# Mutating a minibinder against a Chryseobacterium DNA repair protein

The target was a DNA repair protein from Chryseobacterium, or possibly one domain of it. Its binding site was a largely helical surface where nonpolar side chains lay among charged ones, bordered by loops and a strand.

Target sequence: MEILVSYNTNNQSRIRITNHKEAYELIIKNWNLNIIEFQEECKVILMNKGNYVLGIYDVSKGGIDSSVVDIRIILAVALKCNATQLILVHNHPGGNLNPSSSDINITEKLKKACELLNLSLLDHLIITKHHYYSLNDENKFL

Starting binder, 65 residues: SSTNERALKLLAEVLEDLLEEGSEEAREKAEKIAEVFKILFPEEDGVKLEVEFKGNKVTIELREN

In silico complex, binder last:
Amino acid sequence: MEILVSYNTNNQSRIRITNHKEAYELIIKNWNLNIIEFQEECKVILMNKGNYVLGIYDVSKGGIDSSVVDIRIILAVALKCNATQLILVHNHPGGNLNPSSSDINITEKLKKACELLNLSLLDHLIITKHHYYSLNDENKFL
Amino acid sequence: SSTNERALKLLAEVLEDLLEEGSEEAREKAEKIAEVFKILFPEEDGVKLEVEFKGNKVTIELREN
């Protein structure tokens, strides 16, 4: 299996994310907008302690529940890339920004596992083509 | 399953990289990572992850219950 992290900088120009709006602006540029309204996808933004982006990992196609999102894989990828901070992102094709129970459940599991490994799950963004919902900003973050 | 194999392979790569660094801090991190993943592996499939460190080498085995 090959780990694919889609982020490239040639002259060590680095992208720094300091708030959820900047995270959305980065991730929407890295989303397939032709299918964002038809296919659920989940990605994770991998960051270092300085809030610099190390990469974006494609976690799943087909939703966010435990049958398609394996937190062991997310954690192993983060550890291999020396990431210390993560932002989980997935889209809702139907346009509803409200988190489902599955969205909340996977967020809780990932956050607890990150804490055990001295990693930080900073946020979980639910996105659509034009808008986003930050679980952290809306007091849904554990 | 193939997800278990993916997770096992990635874990092995993480632990081997840390052991190759050779510092005491890297080894302590590897041991902590192994302990956390032992909690994560058996959650859904009735499997047990076994990890044994010997010098600069690690043995990783997935056993079914």

Every structure and every verdict on binding here came from prediction, not measurement. The binder faced the site with two helices. A script chose its mutations, and each candidate was built on the running best and compared with it.

## Phenylalanine 41 to leucine

Changing phenylalanine 41 to leucine was predicted to be harmful. On the binder's second helix, Phe41 had rested against target Arg72, and the candidate had no reliable pose. An aromatic face can stack against arginine's flat guanidinium group, an interaction leucine probably could not replace.

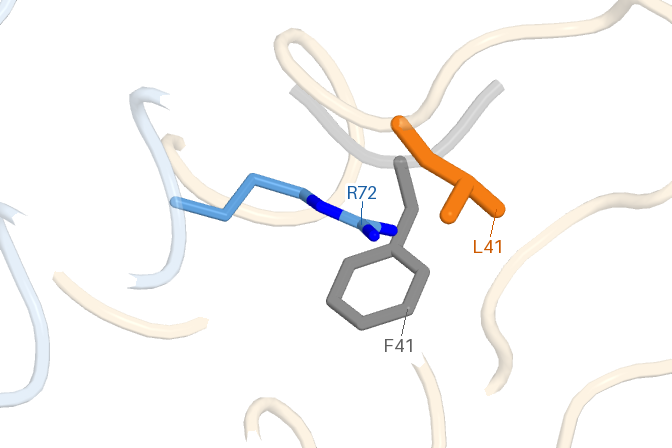
Phenylalanine 41 to leucine beside target Arg72, with the old side chain gray, the new one orange and the target blue. These views use one predicted model apiece and draw its polar contacts as dashes; the text follows the consensus of the predictions, so the two can differ.

## Glutamate 13 to leucine, leucine 40 to arginine, glutamate 44 to phenylalanine

Together, these mutations were expected to hurt badly, and the binder's placement became uncertain. Its Glu13 had formed a salt bridge with target Lys80, Leu40 had touched target Arg72, and Glu44 had lacked a steady partner. Removing an ion pair while bringing positive charge near an arginine was plausibly costly.

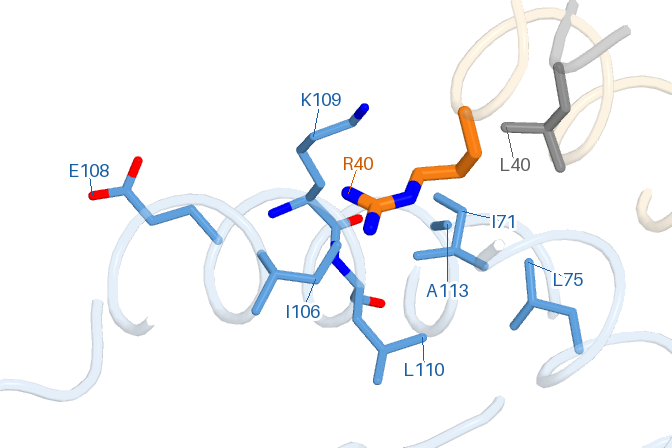
Leucine 40 to arginine, overlaid on the earlier pose, near target Ile71, Leu75, Lys109 and Ala113.

## Alanine 7 to valine, lysine 9 to arginine, lysine 29 to arginine

This trio was predicted to be helpful and became the running best. On the first helix, Val7 kept alanine's contact with target Arg72 and also reached Ile73. On the second, Arg29 hydrogen-bonded to the backbone of target Leu117, where lysine had made no lasting contact, and Phe37 gained target Leu75. Binder position 9 stayed out of contact. Fuller packing and the new bond were both plausible contributors.

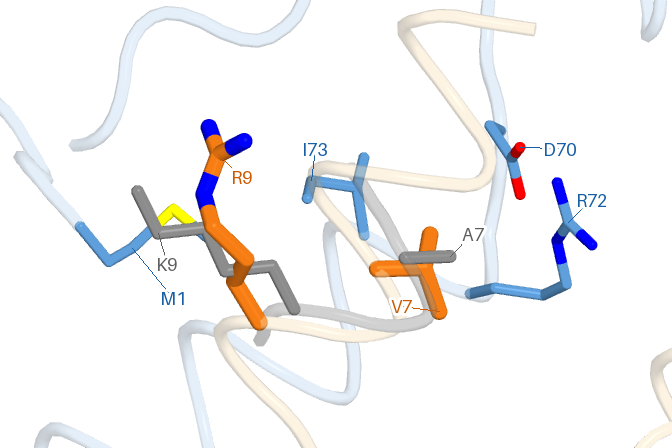
Alanine 7 to valine and lysine 9 to arginine, with target Met1, Asp70, Arg72 and Ile73.

## Arginine 9 to isoleucine, valine 14 to tyrosine, phenylalanine 41 to aspartate

The combination was predicted to be very harmful and gave no dependable pose. Binder Arg9 had been free, but Val14 had fitted against target Leu79 and Lys80, where tyrosine may have been too bulky. Aspartate offered target Arg72 an opposite charge, yet removed the ring of binder Phe41.

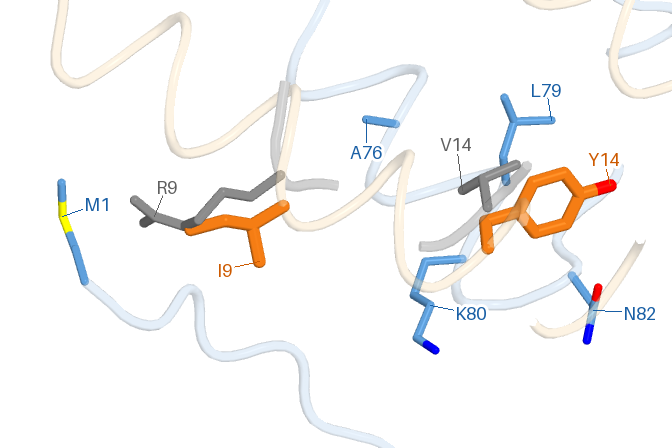
Valine 14 to tyrosine and arginine 9 to isoleucine, with target Met1, Ala76, Leu79, Lys80 and Asn82.

## Arginine 9 to tyrosine, phenylalanine 37 to serine, leucine 40 to valine

These changes were expected to hurt severely, leaving the complex poorly defined. Binder Phe37 had spanned target Arg72, Leu75, Ala76 and Leu79, with Leu40 also against Arg72. Serine and valine probably left that surface underfilled, while position 9 had no contact to lose.

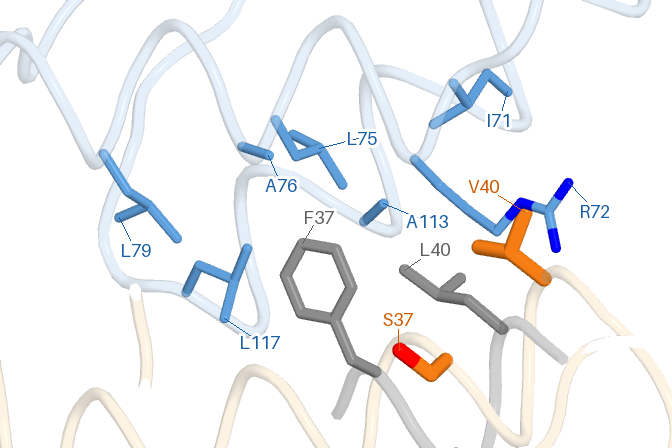
Phenylalanine 37 to serine and leucine 40 to valine, with target Ile71, Arg72, Leu75, Ala76, Leu79 and Leu117.

## Valine 7 to asparagine, glutamate 13 to aspartate, lysine 32 to asparagine

This set was predicted to do great harm, and no trustworthy pose emerged. Asparagine put a polar amide where binder Val7 had met target Arg72 and Ile73, and aspartate shortened the acid that paired with target Lys80. Either could have mattered. Binder Lys32 had only grazed target Leu116.

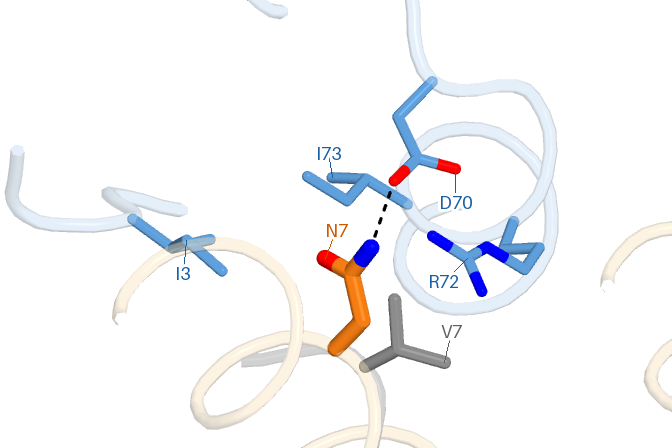
Valine 7 to asparagine near target Ile3, Asp70, Arg72 and Ile73.

## Arginine 9 to phenylalanine, glutamate 13 to lysine, phenylalanine 37 to lysine

A large harmful effect was predicted for this candidate, which could not be placed with confidence. Although binder position 9 had no partner, Glu13 had paired with target Lys80 and Phe37 had covered the patch beside target Arg72. The new lysines probably faced repulsion at both places.

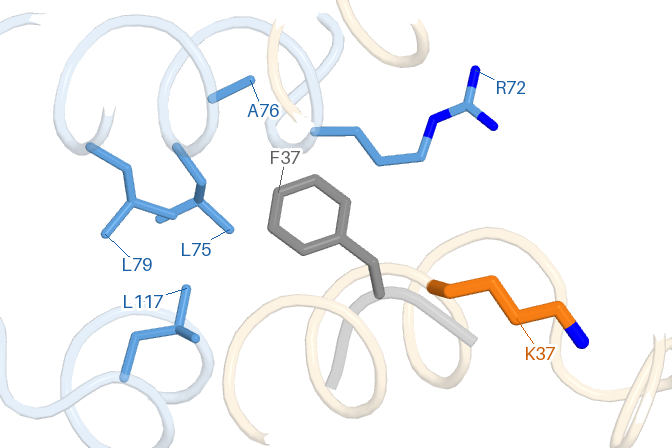
Phenylalanine 37 to lysine, overlaid on the earlier pose, with target Arg72, Leu75, Ala76, Leu79 and Leu117.

## Lysine 32 to glutamine

Changing lysine 32 to glutamine was expected to help, and it was carried forward. By this stage the lysine, on the second helix, merely brushed target Leu116. Glutamine hydrogen-bonded to that residue's backbone and to target Asn118. Its amide, able both to donate and to accept hydrogen bonds, apparently suited this edge between helix and loop.

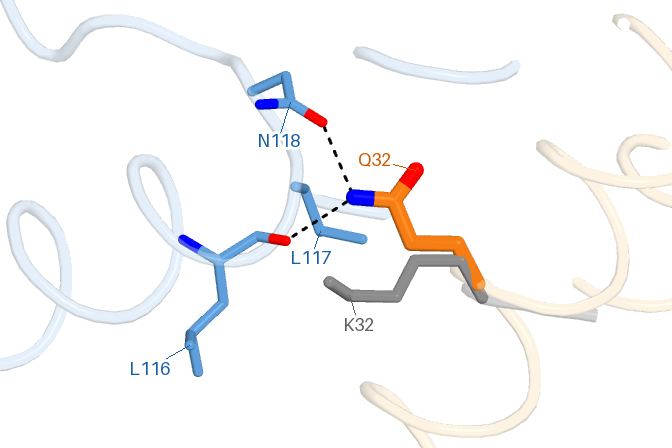
Lysine 32 to glutamine beside target Leu116, Leu117 and Asn118.

## Glutamate 35 to asparagine

Glutamate 35 to asparagine was predicted to be harmless but no improvement, so the running best stood. Neither side chain at this second-helix position engaged the target steadily, which probably explained why losing the charge mattered little.

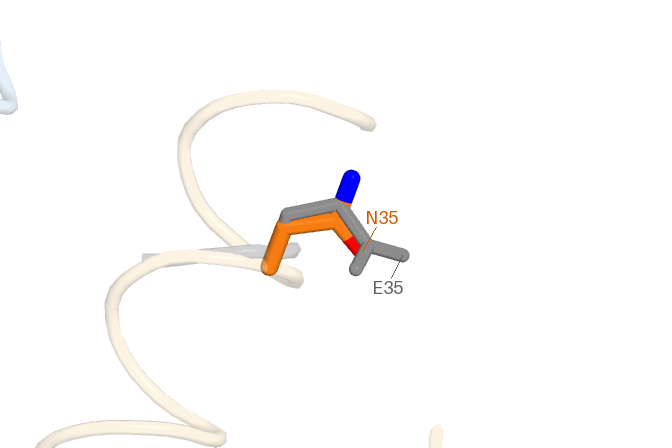
Glutamate 35 to asparagine, with no target residue near enough to draw.

## Arginine 29 to tyrosine, phenylalanine 37 to tyrosine, leucine 40 to alanine

These mutations were expected to hurt greatly, and the pose became unreliable. In the running best, Arg29 had hydrogen-bonded to target Asn118 as well as the Leu117 backbone. Tyrosine there may have missed those partners, while alanine trimmed binder Leu40 away from target Arg72. The effect of adding a hydroxyl to binder Phe37 could not be separated out.

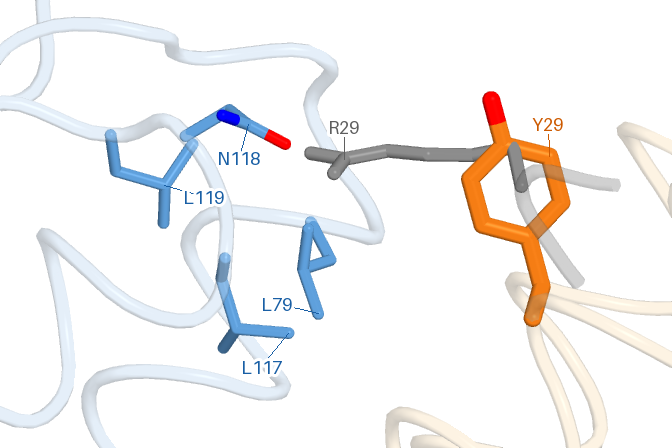
Arginine 29 to tyrosine, overlaid on the earlier pose, with target Leu79, Leu117, Asn118 and Leu119.

## Arginine 6 to glutamine, valine 14 to isoleucine, glutamine 32 to lysine

This combination was predicted to be harmless, with no net gain, and was not kept. Binder Ile14 added target Ala76 to valine's contacts with Leu79 and Lys80. However, binder Gln6 only skimmed target Ile73, where arginine had packed, Lys32 gave up glutamine's hydrogen bonds, and Thr3 left target Asp70. Gains and losses may have cancelled.

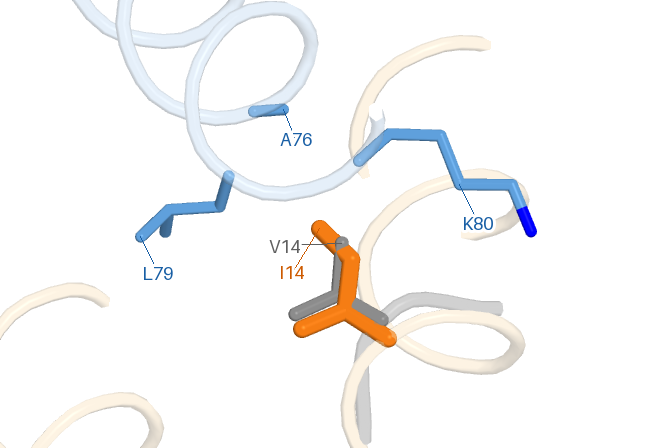
Valine 14 to isoleucine with target Ala76, Leu79 and Lys80.

## Asparagine 4 to glutamine, valine 7 to leucine, phenylalanine 37 to tyrosine

These substitutions were expected neither to help nor to hurt, and the running best remained. Binder Gln4 lost asparagine's hydrogen bond to target Arg72, while Leu7 kept valine's partners. Tyr37 hydrogen-bonded to the backbone of target Arg72 and Ala76 but retained close packing only with Arg72. Binder Leu10 gained target Val77, as contacts from Thr3, Arg6 and Glu13 loosened. Tyrosine at 37 thus seemed tolerable in this setting.

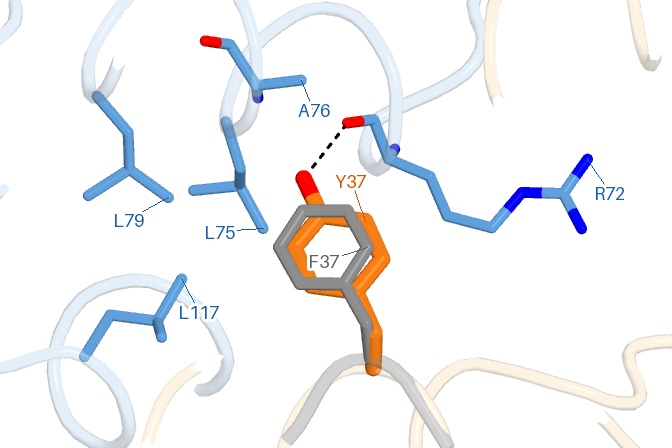
Phenylalanine 37 to tyrosine with target Arg72, Leu75, Ala76, Leu79 and Leu117.

## Arginine 29 to leucine

On its own, arginine 29 to leucine was predicted to be very harmful. Leucine made no steady contact, so the hydrogen bonds to the target's Leu117 backbone and Asn118 disappeared. Binder Gln32 also lost its bond to Asn118. The long, hydrogen-donating arginine therefore appeared to support a small polar network.

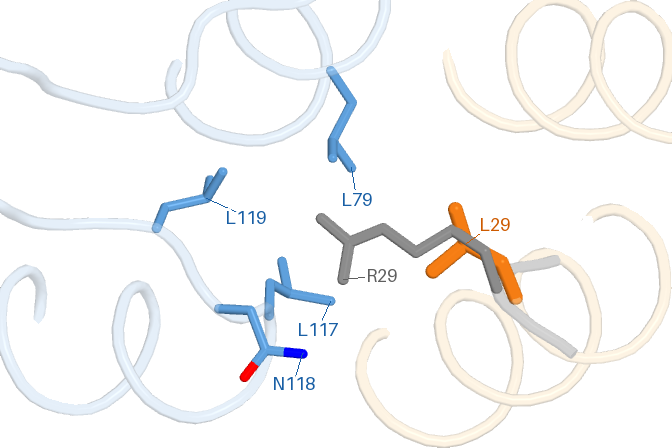
Arginine 29 to leucine near target Leu79, Leu117, Asn118 and Leu119.

## Valine 7 to proline, glutamate 13 to valine, arginine 29 to alanine

This candidate's mutations were expected to hurt markedly. Binder Pro7 still touched target Arg72 and Ile73, although proline tends to strain a helix. Val13 touched target Lys80 without a salt bridge, Ala29 had no partner, and Gln32 lost its hydrogen bonds. New contacts from binder Thr3, Leu10 and Val14 evidently did not compensate.

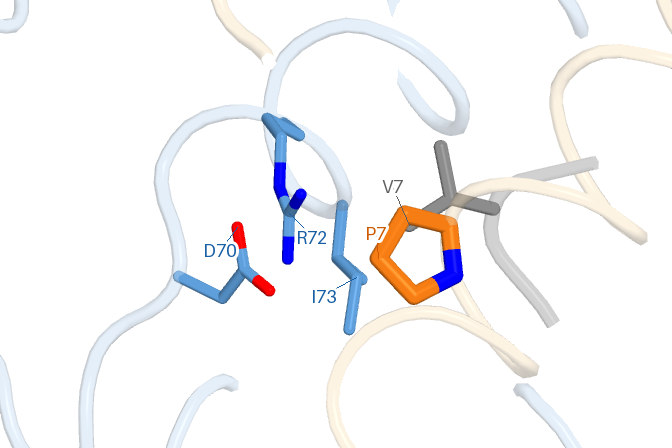
Valine 7 to proline with target Asp70, Arg72 and Ile73.

## Leucine 10 to isoleucine, aspartate 45 to alanine, phenylalanine 53 to leucine

Together, these were predicted to be very helpful and became the running best. Binder Ile10 kept leucine's contact with target Ala76 and added Lys80. Ala45 just reached target Arg72, where aspartate had made no steady contact, and strand position 53 stayed clear of the target.

The unmutated binder Glu44 now lay against target Ile71 and Arg72 and formed a salt bridge with Lys109, despite approaching the like-charged Asp70. The end of the second helix may have settled into a better position, but no single mutation could be credited.

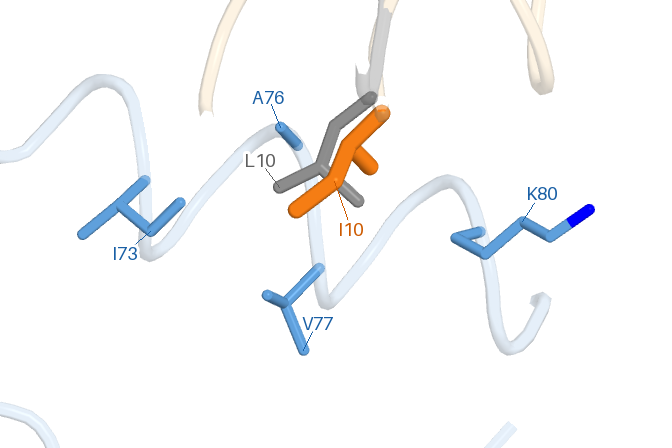
Leucine 10 to isoleucine with target Ile73, Ala76, Val77 and Lys80.

## Arginine 6 to methionine, leucine 40 to glutamine, glutamate 44 to aspartate

Substantial harm was predicted for this set. Binder Met6 exchanged arginine's hydrogen bond to target Tyr57 for packing against Met1 and Ile73. Gln40 still met target Arg72, but with a more polar side chain. Asp44 lost all of glutamate's contacts, including the bridge to target Lys109, perhaps because it was too short.

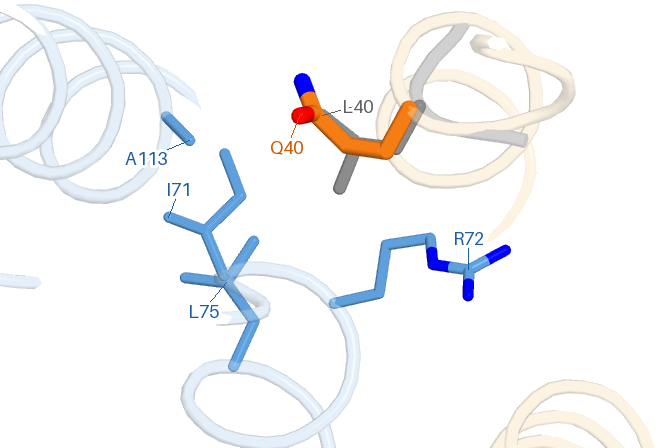
Leucine 40 to glutamine with target Ile71, Arg72, Leu75 and Ala113.

## Arginine 6 to phenylalanine, glutamate 13 to aspartate, phenylalanine 41 to glutamine

These changes were expected to hurt. Binder Phe6 leaned on target Met1 and Ile73 instead of bonding to Tyr57, and Asp13 touched target Lys80 without a salt bridge. Gln41 replaced ring packing with a hydrogen bond to target Arg72, and Glu44 drew away from target Ile71 and Arg72. Added contacts from binder Thr3 and Pro42 seemed insufficient to offset these losses.

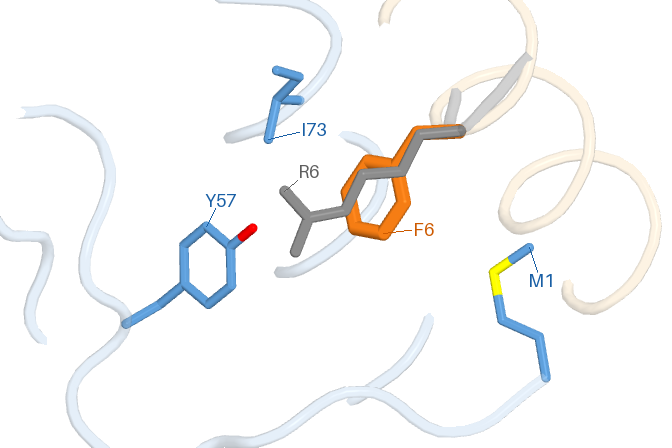
Arginine 6 to phenylalanine with target Met1, Tyr57 and Ile73.

## The resulting design

The best design overall came from the candidate that introduced Ile10, Ala45 and Leu53, and it inherited Val7, Arg9, Arg29 and Gln32. It was predicted to bind far better than the starting binder, with a confidently modelled interface.

Final sequence: SSTNERVLRILAEVLEDLLEEGSEEARERAEQIAEVFKILFPEEAGVKLEVELKGNKVTIELREN

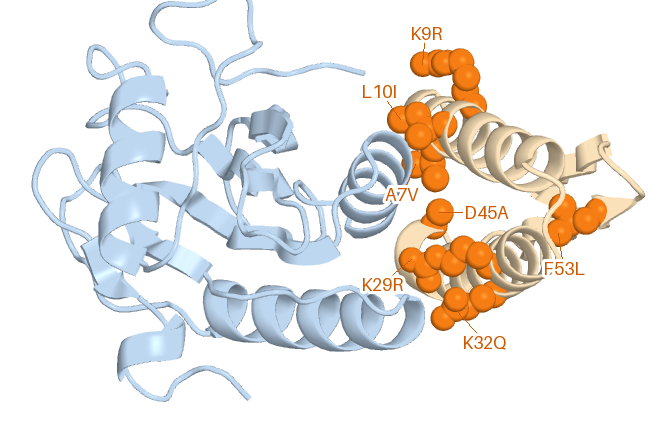
The whole final complex, with the target pale blue, the binder pale orange and side chains that differ from the start as orange spheres.

## What the target wanted from a binder

The predictions favored nonpolar cover for the target helix running from Ile71 to Lys80. Binder Val7, Ile10 and Val14 supplied it from one side, and Phe37, Leu40 and Phe41 from the other, with Ile33 and Val36 extending it toward target Leu116 and Leu117. Aromatic rings at binder positions 37 and 41 suited the region around target Arg72. Leucine at 7, isoleucine at 14 and tyrosine at 37 appeared acceptable in combinations.

Around that core, the predictions favored polar side chains with enough reach. Binder Arg29 and Gln32 bonded to the target's Leu116 to Asn118 edge, Glu13 and Asp17 paired with target Lys80, and Glu44 with target Lys109. Binder Asn4 and Arg6 bonded to target Arg72 and Tyr57, though these bonds seemed less essential.

The clearest things to avoid were leucine at binder position 29 or 41, each predicted to be harmful alone. Evidence from combined mutations also argued, less directly, against shrinking or adding polarity to Leu40, putting serine or lysine at 37, shortening the glutamates at 13 and 44, and facing the target's Arg72 or Lys80 with positive charge.